How does a small helical protein grip a surface that offers aromatic rings, acidic side chains and exposed backbone side by side? Rings generally suit nonpolar cover, while charges and backbone groups need polar partners to replace the water they lose. That is the problem posed here to a 68-residue minibinder by the PhnA protein N-terminal proteobacterial domain-containing protein from Gammaproteobacteria.

Target sequence: MSRGYDRHMERHHGLSLFGKDLVRRSGAHCELCDAQGVKLSIFEVPPVPNDPMLEHCVMICDICSEQINKPKSRDANHWRCLNGSVWSSEPAVKVLAIAMLQKIAEQESWAAELLEQVYLEPEESEWLAKVELP

Starting binder: NEEIEREIEQERRIIRQLMRELQELLAELKRAPNGEGARRIRKQMKAVLRDIKKAKKRLRRLQREAAQ

Predicted starting complex, target first:
Amino acid sequence: MSRGYDRHMERHHGLSLFGKDLVRRSGAHCELCDAQGVKLSIFEVPPVPNDPMLEHCVMICDICSEQINKPKSRDANHWRCLNGSVWSSEPAVKVLAIAMLQKIAEQESWAAELLEQVYLEPEESEWLAKVELP
Amino acid sequence: NEEIEREIEQERRIIRQLMRELQELLAELKRAPNGEGARRIRKQMKAVLRDIKKAKKRLRRLQREAAQ
């Protein structure tokens, strides 16, 4: 379109290339709550890299996306799904799940207890420390 | 020292194996989430979680010793 480099178009194209890999990896389920038969979108776990990286991408449903982005409407019962997703073999899913668990643990004893049980590799702990959720 | 570092890595390997066992139990639970089979799987998961907790406690002790 324009002669100048459009960073938004390049970024969107890069993310779109991951779609098939993410659908295959997730089995077309939300990687946080395991919902199937729902619309899934790519969520980039912070800090978001300038160039899209598959290793930072998680497939989540609209409910999980809203529950992450709108803290006033967070529902602790929805986040009971973290009892499963904090154990994911995918680092991005695990780090995102534990970051969300930290928020829930501020008010919920079950989440605080689960948080004591999780295990993070050193690299994942370093990543988690950089994750900023609303 | 090298002995403490080897023990730290051994505990991390134990935790990784326990996490693989937990992931297998979670996959089984997804296939049959209700009933008597699911209760047995959850009981096994609690046992694995207790073992992870113990291994993490040993790991933290080793890490403190290494920092001295």

All structures and outcomes here are computed predictions, with no experiment behind them.

At the start, M19, L22 and L26 on the binder's first helix gather around target W87, joined by L49 from the second helix. Binder Q23 hydrogen bonds to that tryptophan's backbone, and binder K56 to the backbone of target E116 and V118. Binder R12 and I15 rest against target P122 and Y119, while binder R16 and K30 form salt bridges with target E121 and D34. Each trial makes its swaps in the working design, the best binder so far.

## Trial 1

With L49K+K53V, is binding tightened or loosened? Tightened, by the look of the prediction, and both swaps enter the working design.

On the second helix, K49 keeps leucine's contact with target W87 and adds target Q117. V53 also meets Q117, where the old lysine had no steady partner. Lysine's carbon chain can cover a ring while its charged tip stays in water, so the gain may come from reaching Q117 without giving up W87.

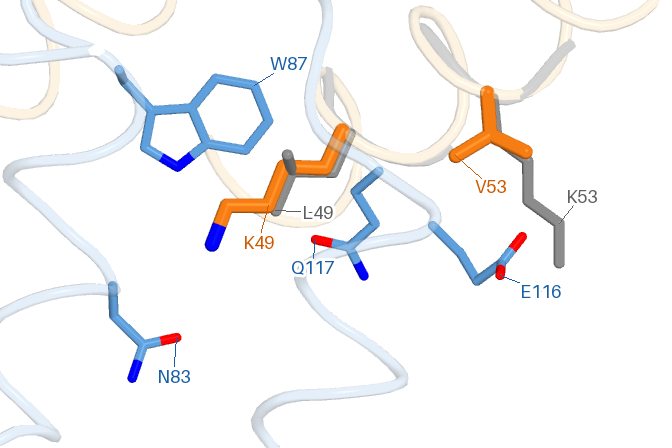
L49K+K53V near target W87 and Q117, with old side chains gray, new ones orange and target residues blue. The close-ups each come from a single predicted structure, whose polar contacts are dashed; some don't hold up in repeat predictions, and the text doesn't count them.

## Trial 2

Does K49L+V53R damage binding? It does; predicted binding suffers, and the working design keeps K49 and V53.

The restored leucine touches only target W87, and R53 merely grazes target Q117. Binder K56 gains a hydrogen bond to the Q117 backbone but loses target Y119. This again suggests that close side-chain contact with Q117 is useful.

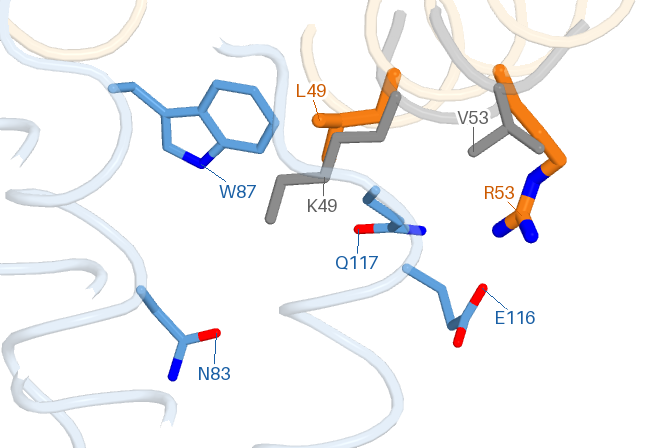
K49L+V53R beside target W87 and Q117.

## Trial 3

What would you expect from M19S+Q23Y? Expect much weaker binding, so neither swap stays.

In the working design, M19 lies against target W87, while Q23 bonds to its backbone and touches target S89. Serine is too short to offer methionine's cover, and tyrosine replaces a flexible amide with a bulky ring. Either could hurt, but the variant cannot be placed reliably on the target, so its contacts are unknown.

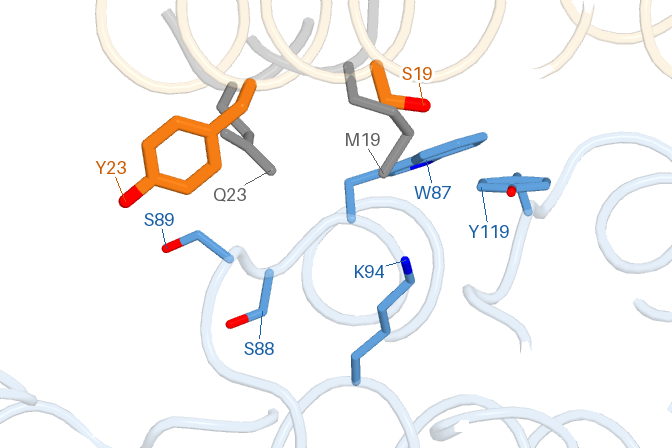
M19S+Q23Y with target W87, S89 and Y119.

## Trial 4

Would N1S+K54A make the binder hold on more firmly? No, it is predicted to hold about as firmly as before, and the working design stands.

Position 1 sits in a loop at the chain's start and position 54 on the second helix. Neither has a lasting target contact before or after, which probably explains the indifference.

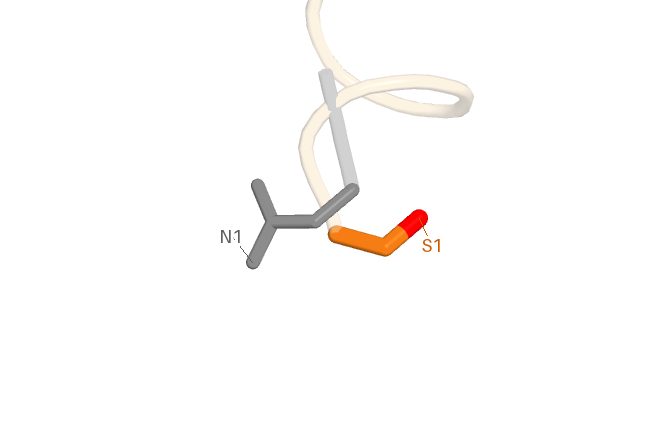
N1S, with no target residue near enough to draw.

## Trial 5

Is binding increased, decreased or unchanged by R16K+K56Y? Greatly decreased, in the prediction, and the pair is dropped.

Binder R16 normally pairs with target E121, and K56 bonds to the backbone of target E116 and V118 while lying along V118 and Y119. Lysine preserves the charge at 16, but tyrosine removes the ammonium group at 56, a good partner for backbone oxygens. No dependable complex emerges to show which change matters more.

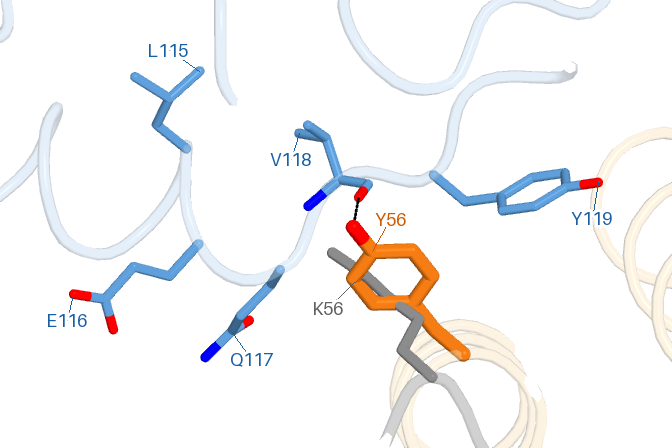
K56Y beside the target stretch from L115 to Y119.

## Trial 6

Does R16N+K56Y tighten or loosen the hold? It loosens it sharply, by the look of the model, and is set aside.

Short, neutral asparagine cannot form a salt bridge with target E121, and the new contacts are again uncertain. Since the result is poor with or without a charge at 16, suspicion falls on the shared K56Y, though that swap is not tested alone.

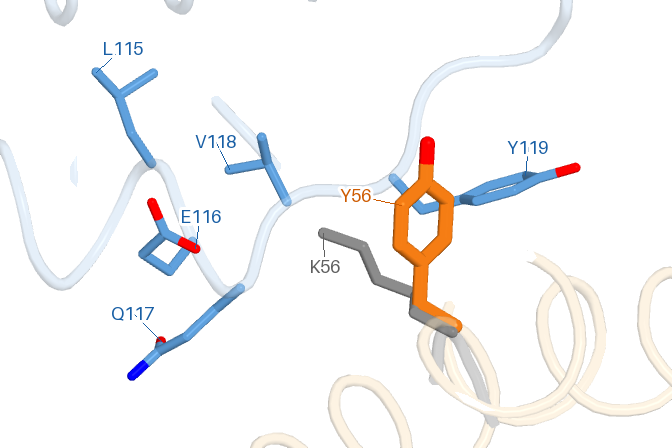
K56Y laid onto the working design's pose, near target E116, V118 and Y119.

## Trial 7

Is R12W+Q23Y harmful to binding? It is; predicted binding suffers badly, and the working design is unchanged.

There, R12 hydrogen bonds to target Y119 and leans on target P122, while Q23 bonds to the backbone of target W87. Two large rings may be unable to reproduce those directional interactions, although the variant has no trustworthy placement to confirm this.

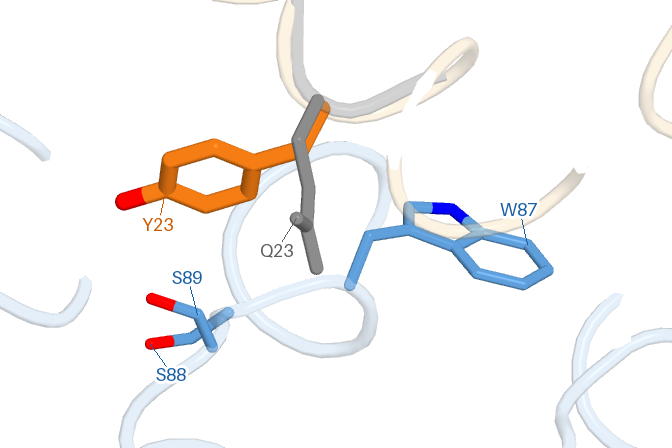
Q23Y overlaid on the working design's pose, with target W87, S88 and S89.

## Trial 8

What should happen with R16I+Q23N? Expect far weaker binding; both swaps are discarded.

Isoleucine removes the charge facing target E121, and asparagine shortens the amide's reach toward the backbone of target W87 by one carbon. Disturbing both polar attachments may be too much, but the model leaves the bound arrangement unresolved.

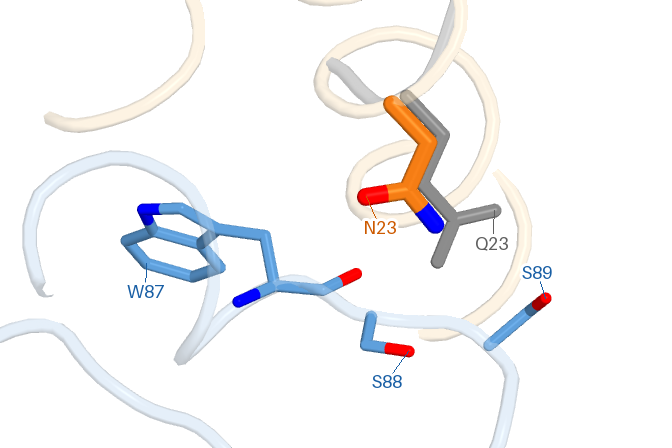
Q23N superimposed on the working design's pose, near target W87 and S89.

## Trial 9

Would the binder grip more firmly with I15V+K56H? No, much less firmly according to the prediction, so neither is kept.

Valine offers less surface than isoleucine to target Y119. Histidine is shorter than lysine and usually neutral, so it plausibly serves the backbone of target E116 and V118 poorly. With no reliable docked structure, both explanations remain inferences.

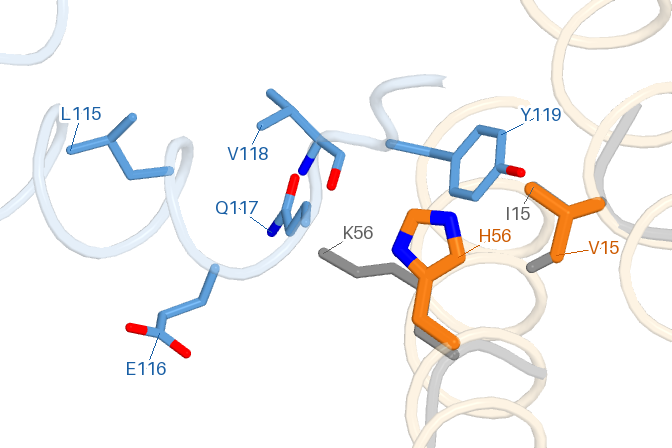
I15V+K56H laid onto the working design's pose, beside target E116, V118 and Y119.

## Trial 10

Does Q23N+L26I leave binding increased, decreased or unchanged? Decreased, as computed, and the working design stays.

N23 still bonds to the backbone of target W87 but no longer touches target S89. I26 keeps W87 and loses target G84. Both swaps preserve chemical character while trimming contact around the tryptophan, which suggests that length and branching matter too.

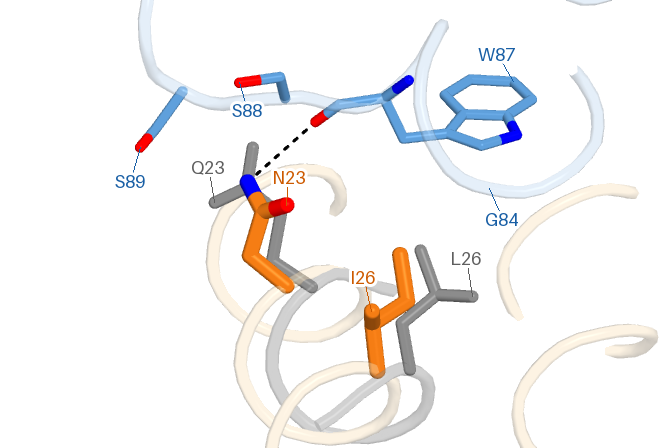
Q23N+L26I with target G84, W87 and S89.

## Trial 11

With R12Q+L26Y, is the grip tighter or looser? Far looser, the prediction suggests, and the swaps are left behind.

Q12 only brushes target Y119, losing arginine's hydrogen bond and its contact with target P122. Y26 meets target N83 and G84 but leaves W87, as does binder K49. Binder M19 picks up Y119, apparently too little to offset these losses.

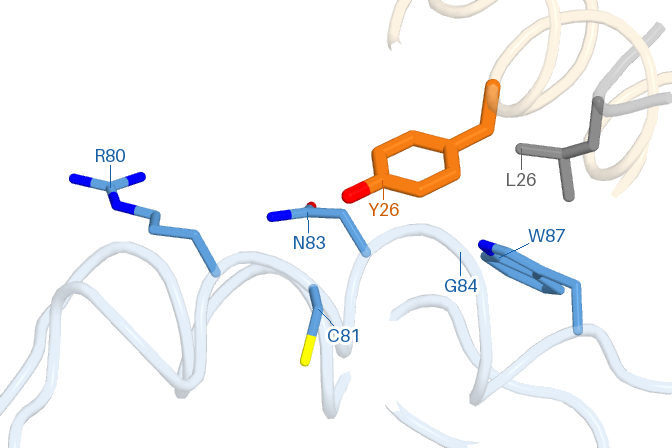
L26Y among target N83, G84 and W87.

## Trial 12

Does R12A+K56R hurt binding? It does; modelled binding falls steeply, and the pair is rejected.

R56 retains lysine's backbone bonds to target E116 and V118 and its contacts with V118 and Y119. A12, however, loses target P122 and the hydrogen bond to Y119, which it scarcely reaches. The visible loss is at 12, though a cost from the larger group at 56 cannot be excluded.

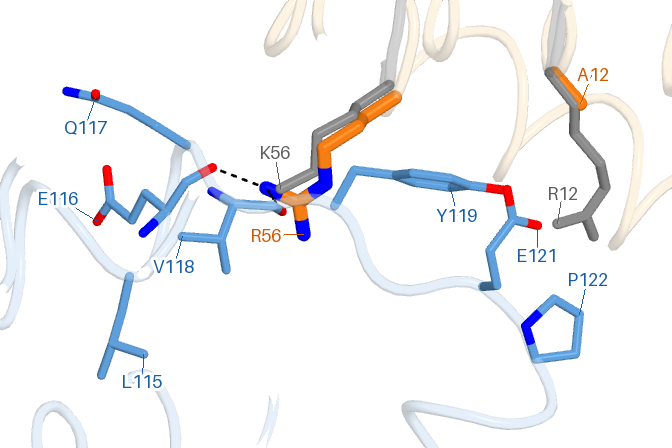
R12A+K56R with target E116, V118, Y119 and P122.

## Trial 13

What would you anticipate from Q23N+K56E? Expect a large loss of binding, so the working design stands.

Glutamate cannot donate lysine's hydrogen bonds and would bring negative charge toward the backbone oxygens of target E116 and V118. The amide facing target W87 also shortens. This variant finds no convincing placement, whereas N23 allows one in trial 10, which points tentatively to K56E.

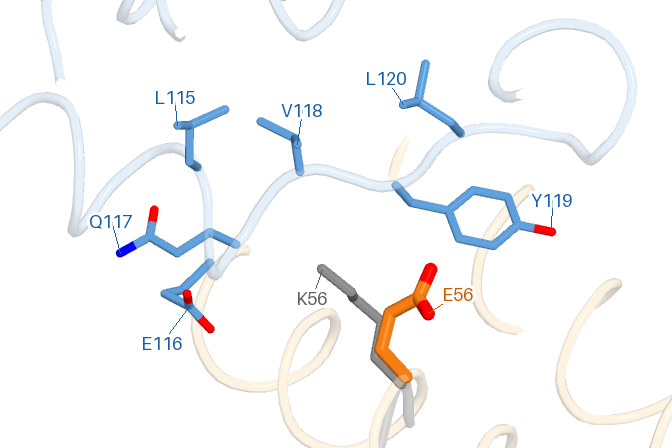
K56E overlaid on the working design's pose, near target E116, V118 and Y119.

## Trial 14

Would K30N+K56Y give a firmer hold? No, the predicted hold is much weaker, and neither swap is adopted.

Asparagine removes the charge that binder K30 offers target D34, while tyrosine again replaces the lysine bonded to the target backbone. The new contacts cannot be read with confidence. K56Y has now fared poorly with three different partners, strengthening the case against it.

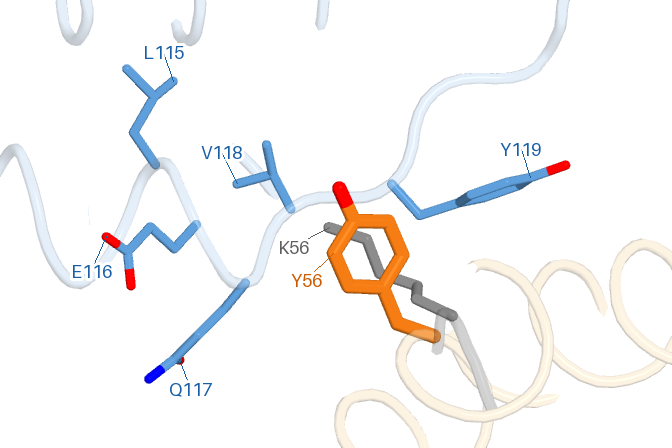
K56Y near target E116, Q117, V118 and Y119.

## Trial 15

Is binding raised, lowered or unchanged by R12K+I52A? Lowered greatly, in the model, so both are dropped.

K12 keeps a positive charge yet loses target P122 and the hydrogen bond to target Y119, hinting that arginine's longer, broader shape matters. On the second helix, I52 touches target W87, whereas alanine has no steady contact. Either loss could contribute.

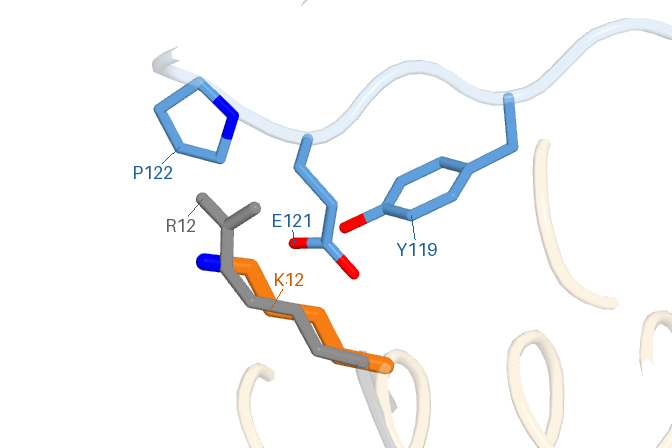
R12K beside target Y119, E121 and P122.

## Trial 16

With Q23L+L59W, does binding tighten or loosen? It loosens markedly, by the look of the prediction, and the working design remains.

Leucine's side chain cannot make glutamine's hydrogen bond to the backbone of target W87. Binder L59 only skims target Y119, and tryptophan adds considerable bulk at that edge. The complex is too uncertain to show whether the ring fits.

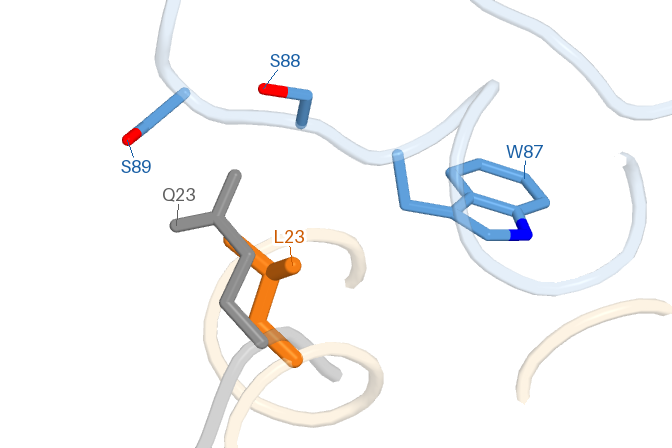
Q23L with target W87, S88 and S89.

## Trial 17

Does Q23F+K56N damage binding? It does; computed binding suffers heavily, and the swaps go no further.

F23 lies against target S88 and S89 without the bond to W87. N56 still bonds to the backbone of target V118 but loses E116 and the close fit along V118 and Y119. Binder L26 also leaves W87, and binder K30 loses target D34. A new contact between binder L59 and Y119 seems poor compensation.

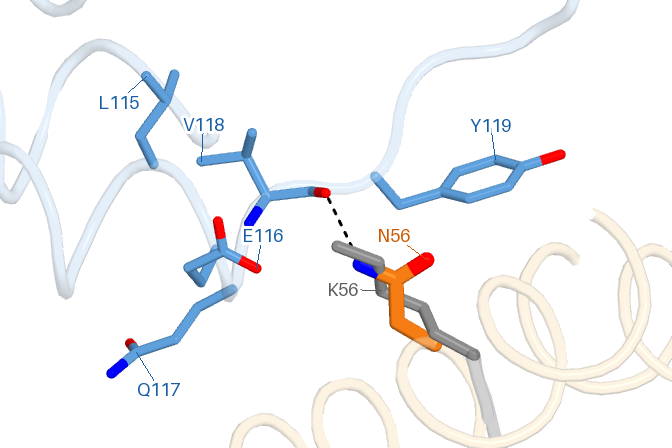
K56N beside target E116, V118 and Y119.

## Trial 18

What would you expect if I15L+L22V were applied? Expect stronger binding, probably, and both swaps join the working design.

L15 still meets target Y119, and V22 still meets target W87, so the differences lie elsewhere. Binder R16 settles against target E121, binder M19 reaches Y119, and binder K56 adds a backbone bond to target L115 while leaving Y119. Binder K30 keeps only its salt bridge to target D34. The altered nonpolar shapes may let the helices seat better, but neither swap can be credited alone.

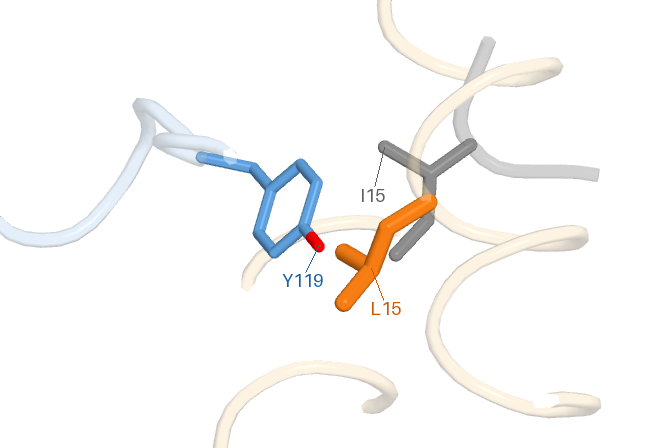
I15L next to target Y119.

## Trial 19

Would L15I+I52T hold the target more firmly? No, far less firmly in the prediction, so L15 and I52 stay.

The restored I15 still touches target Y119. T52 gives up isoleucine's contact with target W87 and hardly reaches target Q117. As with alanine in trial 15, a smaller residue at 52 withdraws cover from the tryptophan, although reversing I15L may also cost something.

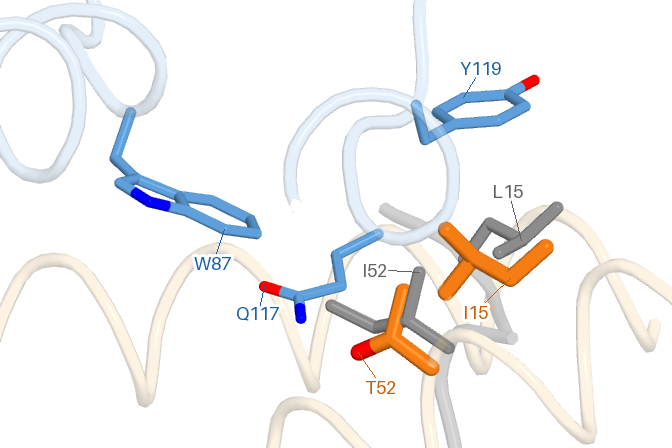
L15I+I52T with target W87, Q117 and Y119.

## What the target asks of a binder

The best design comes from trial 18 and carries I15L+L22V+L49K+K53V. It is predicted to bind far better than the start, with a confidently modelled interface.

Final binder: NEEIEREIEQERRILRQLMREVQELLAELKRAPNGEGARRIRKQMKAVKRDIVKAKKRLRRLQREAAQ

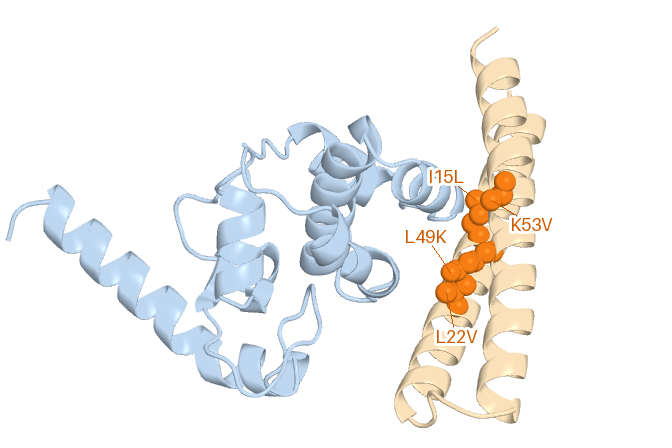
The whole final complex, with the target pale blue, the binder pale orange and side chains that differ from the start as orange spheres.

The predictions favor aliphatic cover for the target's rings: binder M19, V22, L26, I52 and the stem of K49 around W87, and binder L15 and M19 against Y119. Binder K49, I52 and V53 extend that surface over target Q117.

Around this patch they favor long polar side chains. Binder Q23 offers an amide to the backbone of target W87, and binder K56 offers an ammonium group to the backbone of target L115, E116 and V118. Binder R16 and K30 supply positive charges for target E121 and D34, and arginine remains the favored residue at 12, beside target P122.

They argue against aromatic swaps at 23, 26 or 56, shorter side chains at 12, 23, 52 or 56, and an acid facing the target's backbone oxygens. Because every swap comes paired with another, these preferences are inferences. Overall, the predictions favor keeping the polar attachments intact while adjusting the fit around the two rings and target Q117.